Antibody Fv variants against a YcfA family protein

The target was a YcfA family protein from Bacteroidota: MNLSPKNLIKILEQHGFIFKRSKGSHHLYFNPITNKTVIVPVHGGKDMKKGTFLAVLKQAGIDKTILD

The starting Fv, with heavy (HC) and light (LC) chains each numbered sequentially: VH: EVQLVQSGAEVKKPGESLKISCKGSGYISANSFLGWVRQMPGKGLEWMGIIFLGLGAARYSPSFQGQVTISADKSISTAYLQWSSLKASDTAMYYCARLEGDVDLGDYFEYWGQGTLVTVSS VL: QSVLTQPPSVSGAPGQRVTISCTGSSSNIGAGVGVHWYQQLPGTAPKLLIYGNDERQSGVPDRFSGSKSGTSASLAITGLQSEDEADYYCQSEDKKLNVLVFGGGTKLTVL

Predicted complex (target, then binder):
Amino acid sequence: MNLSPKNLIKILEQHGFIFKRSKGSHHLYFNPITNKTVIVPVHGGKDMKKGTFLAVLKQAGIDKTILD
Amino acid sequence: EVQLVQSGAEVKKPGESLKISCKGSGYISANSFLGWVRQMPGKGLEWMGIIFLGLGAARYSPSFQGQVTISADKSISTAYLQWSSLKASDTAMYYCARLEGDVDLGDYFEYWGQGTLVTVSS
Amino acid sequence: QSVLTQPPSVSGAPGQRVTISCTGSSSNIGAGVGVHWYQQLPGTAPKLLIYGNDERQSGVPDRFSGSKSGTSASLAITGLQSEDEADYYCQSEDKKLNVLVFGGGTKLTVL
């Protein structure tokens, strides 16, 4: 399972999320269709914890089964 | 270079159905958003809705929810605007435009199609 | 009535400066949402002129400028030319209503 922030961002973009801004290590994404906002923590390109990765997908309204 | 090419002008009668198209080329991909904007004769611009090409997911202005259907075919980078039963009040110019967004700038329409004139009369 | 209010018309002589206002509220321009401006020449599609309050689109002369203060925005055109005769629209987003919104439009006449 690829838990990189880069992979998460790709999934978000494929689901209609646009980068809006960053504040420190927190990158804000917004979906103009669903009006959902998510924050992606980016810490020096290190892989995310699985729980954090899945929580962002849930906040985005993206079914975690896309990872299968 | 981004280009949005819309289908040709339409002359219709009330009660008829219609589907007009907006085909994107150049820097238009499945990750692109296209919007529809109405301009009634002699009037201003009205946002109708936006669609994400990759999933065909659409968000409508409340004024147009239930009045039209916005759809997409991502394989040909095309968005559609559709009426099931036209009214004389649907007579207008219809533009498609590519939505752009930025962290500090907000969302705006950077590239516009040439427009499709729809005339609905008895 | 438009959520964003523009004067219906403005006029100026060649070489002069004109401004076009766009007045919103705390739920749109006042909430820090960017304001964008479009030019529509007679018989043509709208064209992006200014985005993000004050950024000029590629190919737009520097005599066009935008600004924002409080709940209002302004488009300024200096060195007015006959080809500037067009309709001008501001556009933003209302965060309370969750809509993209255009101003009612301003017809610029060059005398």
């Amino acid at each position: 399972m690829n838990l990189s922030p880069k992979n998460l961002i790709k999934i978000l973009e494929q689901h209609g999320f646009i980068f809006k801004r960053s504040k420190g290590s927190h990158h804000l994404y917004f979906n103009p269709i669903t009006n959902k906002t998510v924050i992606v923590p980016v810490h020096g390109g290190k892989d995310m914890k699985k729980g954090t990765f899945l929580a962002v997908l849930k906040q985005a309204g993206i079914d975690k089964t896309i990872l299968d | 270079e981004v280009q949005l090419v819309q289908s040709g002008a339409e002359v219709k009668k009330p009660g008829e159905s219609l589907k007009i198209s907006c085909k994107g080329s150049g820097y238009i991909s499945a990750n692109s958003f296209l919007g529809w904007v109405r301009q009634m004769p002699g009037k201003g611009l009205e946002w109708m809705g936006i669609i994400f090409l990759g999933l065909g997911a659409a968000r409508y202005s409340p004024s147009f929810q239930g009045q039209v259907t916005i759809s997409a075919d991502k394989s040909i980078s095309t968005a559609y605007l559709q009426w099931s039963s036209l009214k004389a009040s649907d007579t207008a110019m219809y533009y498609c435009a590519r939505l752009e967004g930025d962290v500090d700038l907000g969302d705006y329409f950077e590239y516009w199609g040439q427009g499709t004139l729809v005339t609905v009369s008895s | 009535q438009s959520v964003l209010t523009q004067p219906p018309s403005v006029s100026g002589a060649p070489g002069q400066r004109v401004t076009i206002s766009c007045t919103g509220s705390s739920s749109n321009i006042g909430a820090g949402v960017g304001v964008h401006w479009y030019q529509q020449l007679p018989g043509t599609a709208p064209k992006l002129l200014i985005y993000g309050n004050d950024e000029r689109q590629s190919g737009v002369p520097d005599r066009f400028s935008g600004s924002k203060s409080g709940t209002s925005a302004s488009l300024a055109i200096t060195g007015l030319q006959s080809e500037d005769e067009a309709d001008y629209y501001c556009q933003s987003e209302d965060k309370k209503l969750n809509v993209l919104v255009f101003g009612g439009g301003t017809k610029l006449t060059v005398l």

All structures and binding effects described here were computed, and none was measured.

The first mutant, HC I50V/V103I, was predicted to bind much more weakly than the starting design, which remained the reference. HC Ile50 in CDR-H2 had rested against target Pro32 and Ile33, and HC Val103 in CDR-H3 against target Phe19, Lys20 and Arg21. One side chain lost a carbon and the other gained one, but the mutant could not be placed reliably on the target, leaving the cause unresolved.

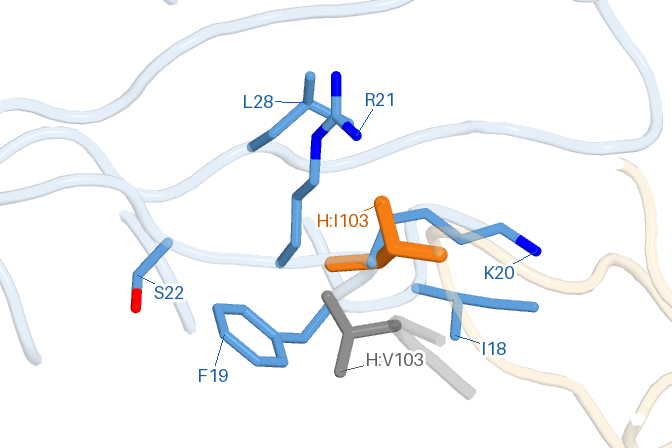
HC V103I overlaid on the reference pose near target Phe19, Lys20 and Arg21, with the old side chain gray, the new one orange and target residues blue. These views use one predicted model apiece and draw its polar contacts as dashes; the text counts only contacts that most of the models share.

HC F33Y/F52N was a poorer predicted binder than the reference. HC Phe33 in CDR-H1 had covered target Gly16, Ile18, Pro32 and Ile33, while HC Phe52 in CDR-H2 lay over target Gln14, His15, Gly16 and Ile33. Both replacements added polarity, which may have been costly to bury, although no dependable pose emerged to show this.

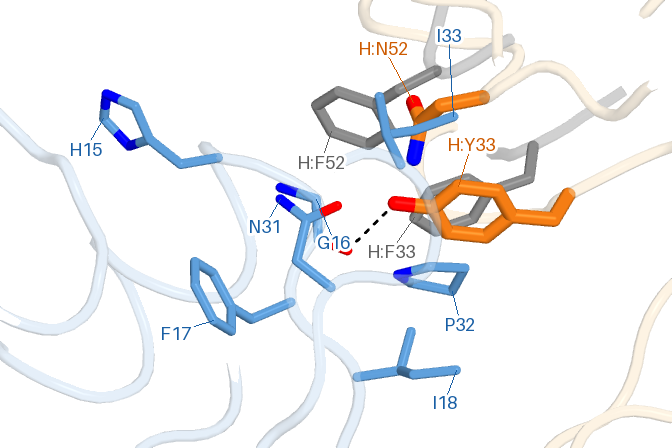
HC F33Y/F52N with target His15, Gly16, Ile18, Pro32 and Ile33.

Predicted affinity was far lower for HC I50M/F52Y. The original residues had both met target Ile33. A flexible methionine replaced the branched isoleucine and the ring acquired a hydroxyl, so either could have disturbed a close fit. The mutant's position on the target was too uncertain to say which.

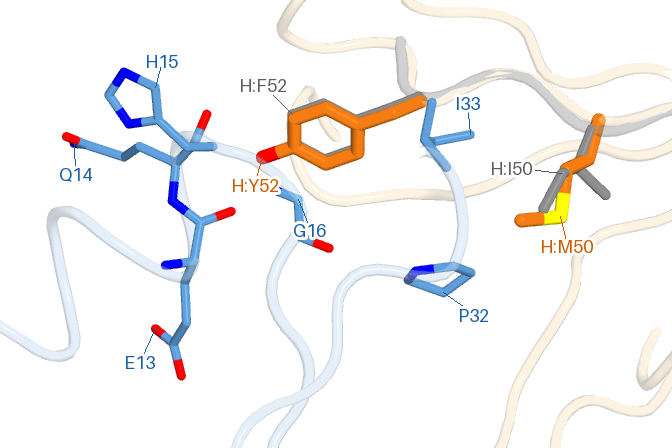
HC I50M/F52Y overlaid on the reference pose near target Gln14, His15, Pro32 and Ile33.

HC F52W/V103L was expected to hurt binding badly. Both replacements kept a hydrophobic side chain but enlarged it, one where the reference met the end of the target helix at Gln14 and His15, the other beside the target strand from Phe19 to Arg21. Crowding was a possible cause, but there was no trustworthy pose to inspect.

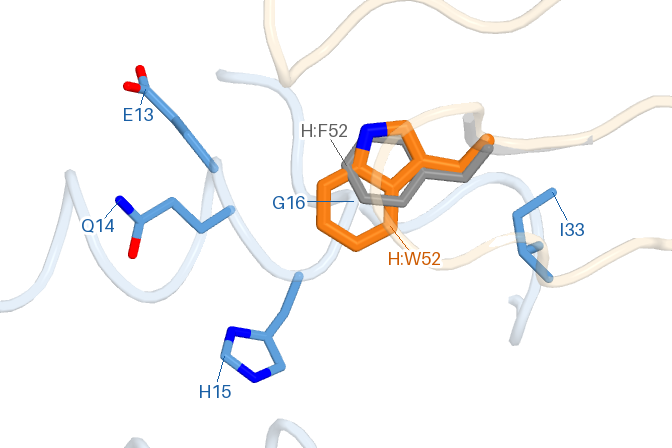
HC F52W overlaid on the reference pose near target Gln14, His15, Gly16 and Ile33.

HC F52K alone made a much poorer predicted binder. The ring that had spanned target Gln14 to Gly16 and Ile33 gave way to a flexible, charged chain, and no convincing complex resulted. Because glycine leaves its backbone exposed, the patch around target Gly16 probably suited a flat nonpolar face better than a lysine that needs solvation.

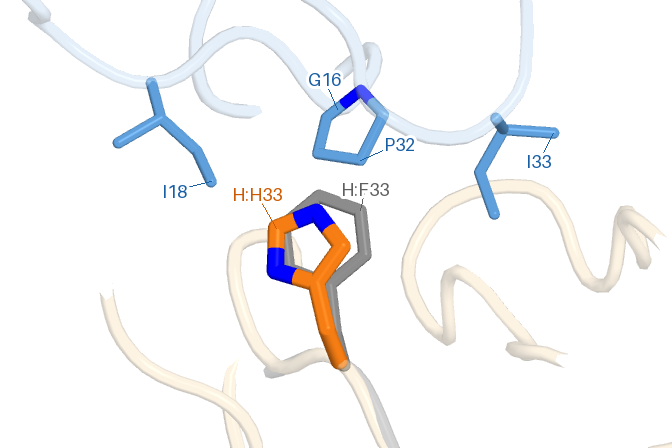
HC F33H overlaid on the reference pose near target Gly16, Ile18, Pro32 and Ile33.

Just before that lysine mutant, HC F33H/R59Y had also been predicted to bind much more weakly than the reference. HC Arg59 in CDR-H2 had hydrogen-bonded to the backbone of target Pro32 and leaned on Ile33. Tyrosine may have been unable to reproduce that bond, and histidine offered a smaller, more polar ring than HC Phe33. Without a reliable pose, neither could be singled out.

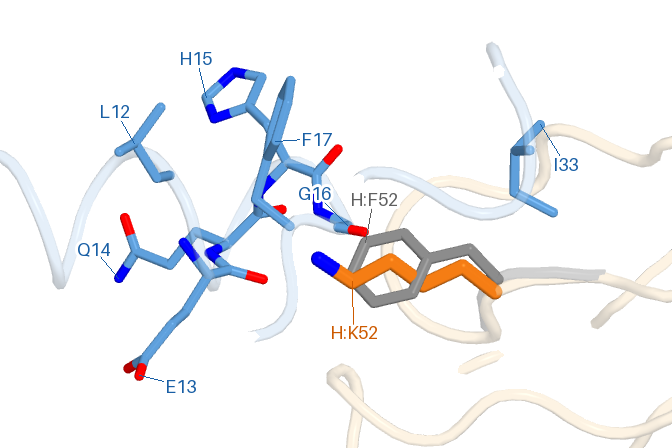
HC F52K overlaid on the reference pose near target Gln14, His15, Gly16 and Ile33.

HC D104R/D107L was predicted to bind more tightly and became the reference. In CDR-H3, HC Asp107 had formed a salt bridge with target Lys20, whereas HC Leu107 lay against target Pro32. HC position 104 stayed peripheral, grazing target Lys20 before and Arg21 after. HC Val103 also exchanged target Phe19 and Arg21 for Phe30. Nonpolar contact with the proline may have been worth more than the salt bridge, but the replacements were not tested apart.

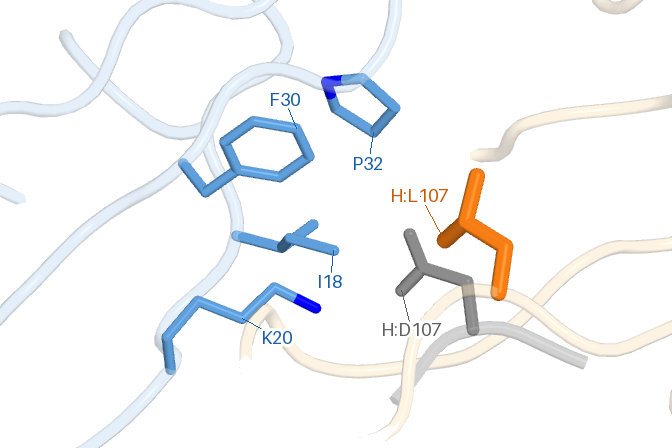
HC D107L with target Ile18, Lys20, Phe30 and Pro32.

With HC I51W/F52L, the modelled interface deteriorated sharply. HC Ile51 had only brushed target Ile33, so a bulky tryptophan there may have disturbed CDR-H2 itself, while leucine removed the flat face of HC Phe52. The mutant had no well-defined placement from which to judge either idea.

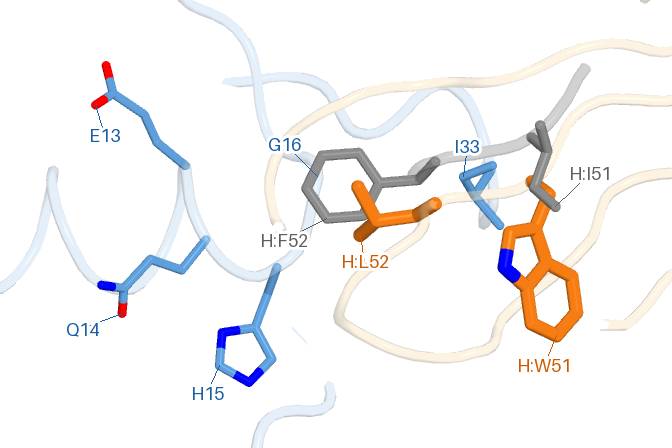
HC I51W/F52L with target Gln14, His15, Gly16 and Ile33.

Predicted affinity was far higher with HC D102Y, which was carried forward. HC Asp102 in CDR-H3 had lain against target Lys20; tyrosine kept that contact and reached target Phe30 as well. An aromatic ring can lie along the hydrocarbon part of a lysine and against another ring, which plausibly served better here than a short carboxylate, despite the lysine's positive charge.

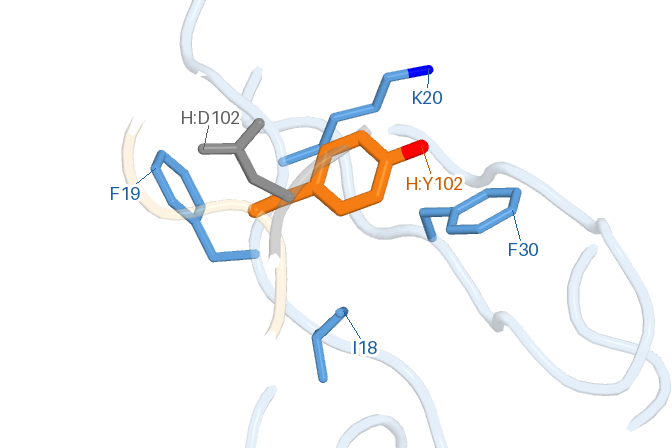
HC D102Y with target Ile18, Phe19, Lys20 and Phe30.

HC L55F/Y102S was a much poorer predicted binder than the new reference. HC position 55 in CDR-H2 met target His15 as either leucine or phenylalanine. HC Ser102, however, lost target Phe30 and only skimmed Ile18, Phe19 and Lys20. The contacts pointed toward the missing tyrosine, although a cost from HC Phe55 could not be excluded.

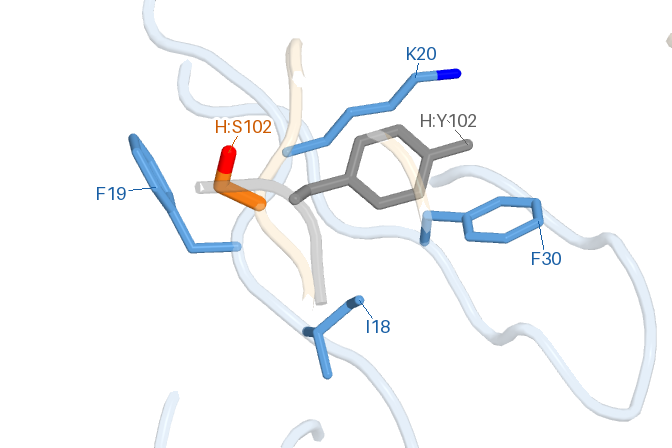
HC Y102S with target Ile18, Phe19, Lys20 and Phe30.

HC Y102M lowered predicted affinity. Where tyrosine had pressed against target Lys20 and Phe30, methionine made only glancing contact with Phe19 and Lys20. Hydrophobic character alone was apparently not enough, perhaps because the flexible chain did not settle against the strand.

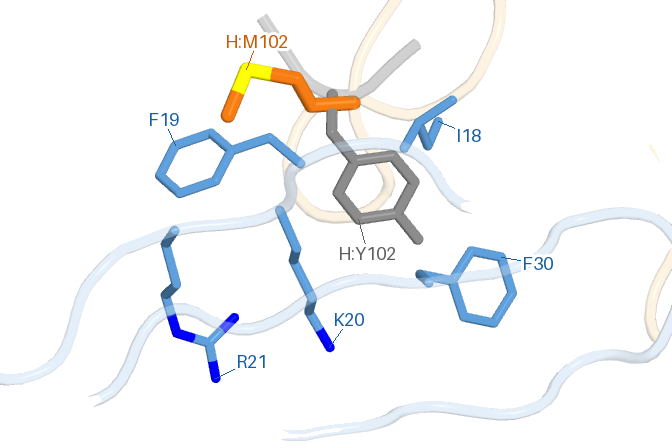
HC Y102M with target Phe19, Lys20 and Phe30.

The modelled interface improved with HC E100P/R104E, and this mutant became the reference. Neither outgoing CDR-H3 residue had held a steady target contact. HC Pro100 lightly touched target Ile18, and HC Glu104 settled against the oppositely charged target Arg21, though without an identified salt bridge. Between them, HC Tyr102 now rested on target Phe19, and HC Val103 gained a backbone-to-backbone hydrogen bond with that residue. Proline may have steadied the loop and glutamate may have drawn it toward the strand, but their shares were not separable.

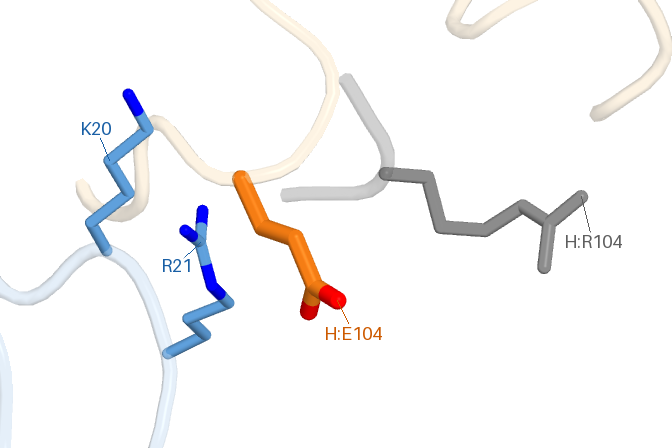
HC R104E near target Lys20 and Arg21, with the previous binder overlaid on the new pose.

HC Y102N together with LC N98R left predicted affinity about unchanged, and the reference was kept. HC Asn102 met target Phe19 as tyrosine had, and HC Glu104 gained contact there too. In CDR-L3, LC Asn98 had hydrogen-bonded to target Asn35, whereas arginine found no lasting partner. Unless opposing effects cancelled, neither the tyrosine ring nor that hydrogen bond seemed essential in this version of the binder.

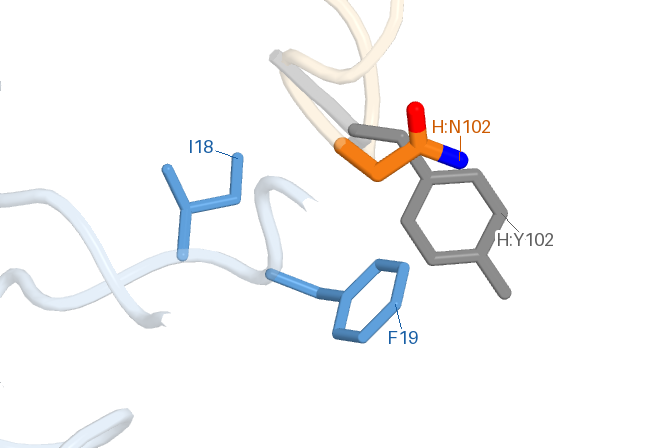
HC Y102N with target Ile18 and Phe19.

HC F52Q/A57F was predicted to bind far more weakly. The broad contact of HC Phe52 dwindled to light touches by glutamine on target Glu13, Gly16 and Ile33. The new ring at HC position 57, also in CDR-H2, only grazed target Ile33, as alanine had. Neither that ring nor a new contact between HC Leu107 and target Phe30 appeared to compensate.

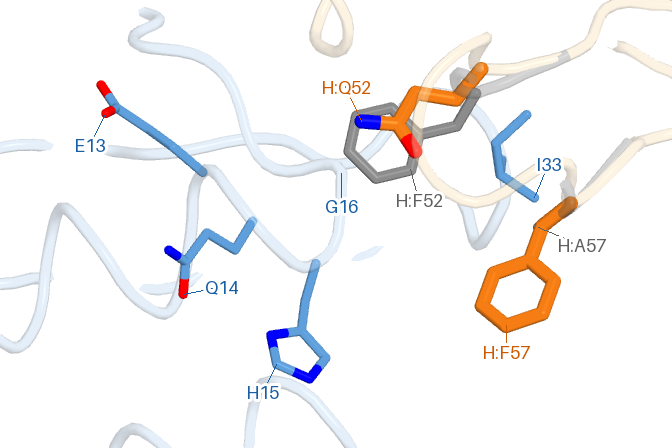
HC F52Q/A57F with target Glu13, Gln14, His15, Gly16 and Ile33.

HC V103W was expected to hurt binding. Like valine, tryptophan lay against target Ile18, Lys20 and Phe30 and kept the backbone hydrogen bond with Phe19. Its neighbour HC Tyr102, however, lost contact with target Phe19. The extra bulk found no new partner and may have nudged the adjoining loop out of place.

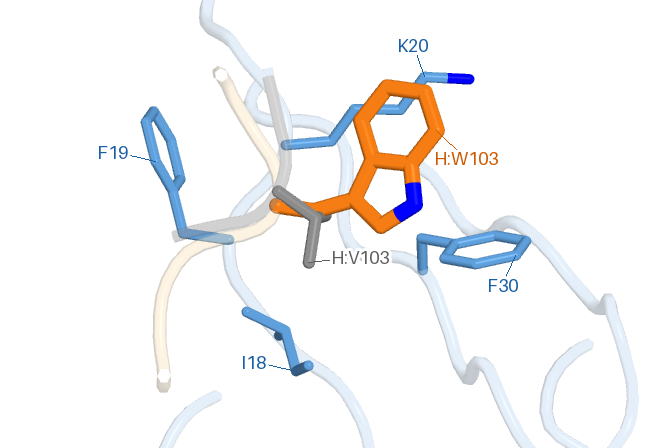
HC V103W with target Ile18, Phe19, Lys20 and Phe30.

Predicted affinity fell steeply with HC I50L/F52V. HC Leu50 preserved the contacts with target Pro32 and Ile33, but HC Val52 lost target Gln14, His15 and Gly16 and scarcely reached Ile33. Valine's short reach was the likelier cause, although the leucine was not tested alone.

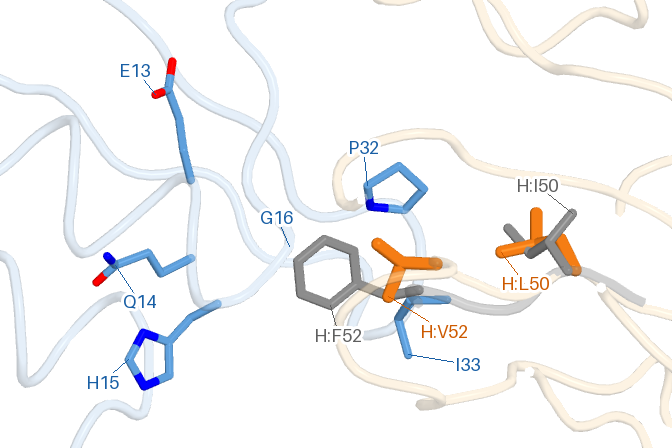
HC I50L/F52V with target Gln14, His15, Gly16, Pro32 and Ile33.

HC F52L/G101F was a far poorer predicted binder. HC Leu52 remained near target Gln14, His15, Gly16 and Ile33 but touched them only faintly, suggesting that a branched chain could not match the ring's fit. In CDR-H3, HC Phe101 made no more than the marginal contact glycine had with target Ile18, and may also have restricted the loop's backbone.

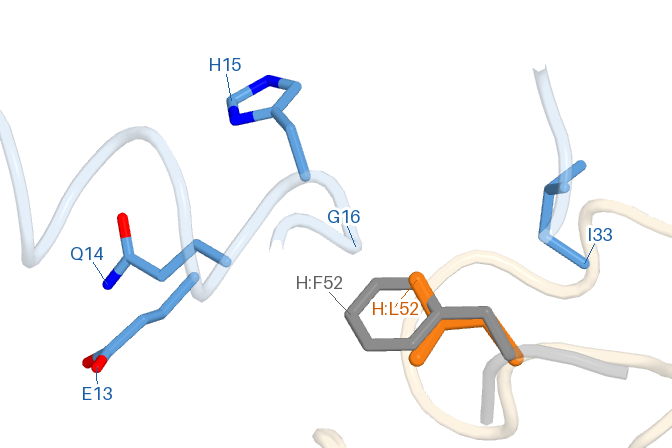
HC F52L with target Gln14, His15, Gly16 and Ile33.

The modelled interface deteriorated greatly with HC F33V/F52H. HC Val33 lost target Gly16 and Ile18 and hardly reached Pro32 and Ile33, while HC His52 retained only target Ile33. HC Arg59 and Leu107 gained contacts with target Asn35 and Phe30, respectively, but target Phe19 lost both its contact with HC Tyr102 and its hydrogen bond with HC Val103. Replacing both phenylalanines thus seemed to unsettle CDR-H3 as well.

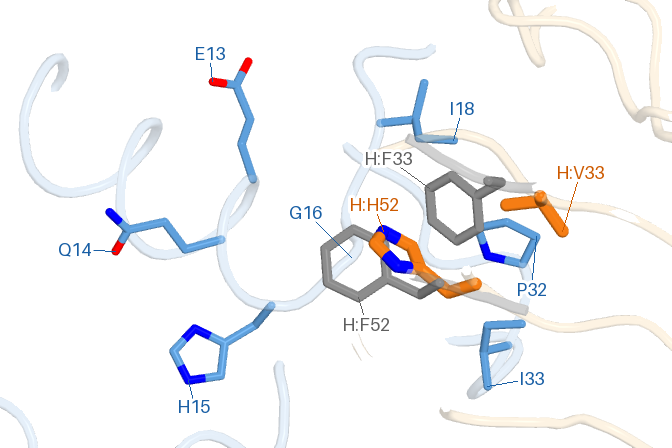
HC F33V/F52H with target His15, Gly16, Ile18, Pro32 and Ile33.

The best design overall carried HC E100P/D102Y/D104E/D107L relative to the start. It was predicted to bind far more tightly than the starting Fv, and its interface was modelled with confidence.

Its sequence was: VH: EVQLVQSGAEVKKPGESLKISCKGSGYISANSFLGWVRQMPGKGLEWMGIIFLGLGAARYSPSFQGQVTISADKSISTAYLQWSSLKASDTAMYYCARLPGYVELGLYFEYWGQGTLVTVSS VL: QSVLTQPPSVSGAPGQRVTISCTGSSSNIGAGVGVHWYQQLPGTAPKLLIYGNDERQSGVPDRFSGSKSGTSASLAITGLQSEDEADYYCQSEDKKLNVLVFGGGTKLTVL

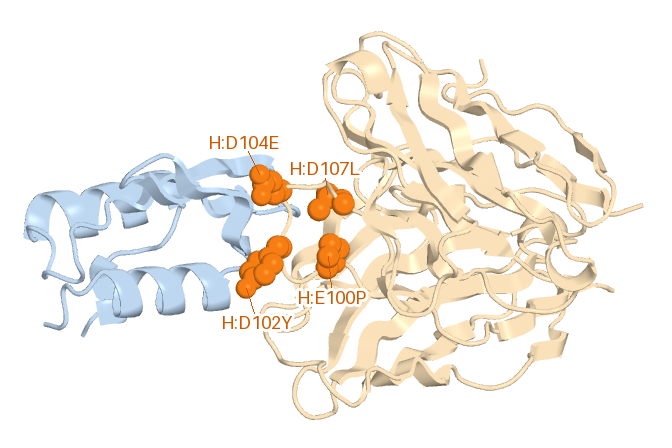
The whole final complex, with the target pale blue, the binder pale orange and side chains that differ from the start as orange spheres.

The predictions favored a flat, nonpolar surface over the end of the target helix and the loop at Pro32 and Ile33. HC Phe33 and Phe52 supplied it, supported by HC Ile50, by HC Leu55 on target His15 and by the hydrogen bond from HC Arg59 to the target Pro32 backbone. Every mutant that replaced HC Phe52 had lower predicted affinity, even with another aromatic residue there, although only lysine was tested alone. The case for keeping the other residues in this group rested on paired replacements.

Along the target strand from Ile18 to Arg21, the predictions favored a compact valine at HC 103 with its backbone bonded to target Phe19, proline at HC 100 combined with glutamate at HC 104 facing target Arg21, and a nearby leucine at HC 107 against target Pro32. At HC 102, tyrosine was preferred to aspartate or methionine, though asparagine was tolerated in the later loop alongside an LC replacement. The changes to avoid were shrinking the HC phenylalanines or making them polar, adding bulk at HC 103, and assuming that a chemically similar hydrophobic residue would fit equally well.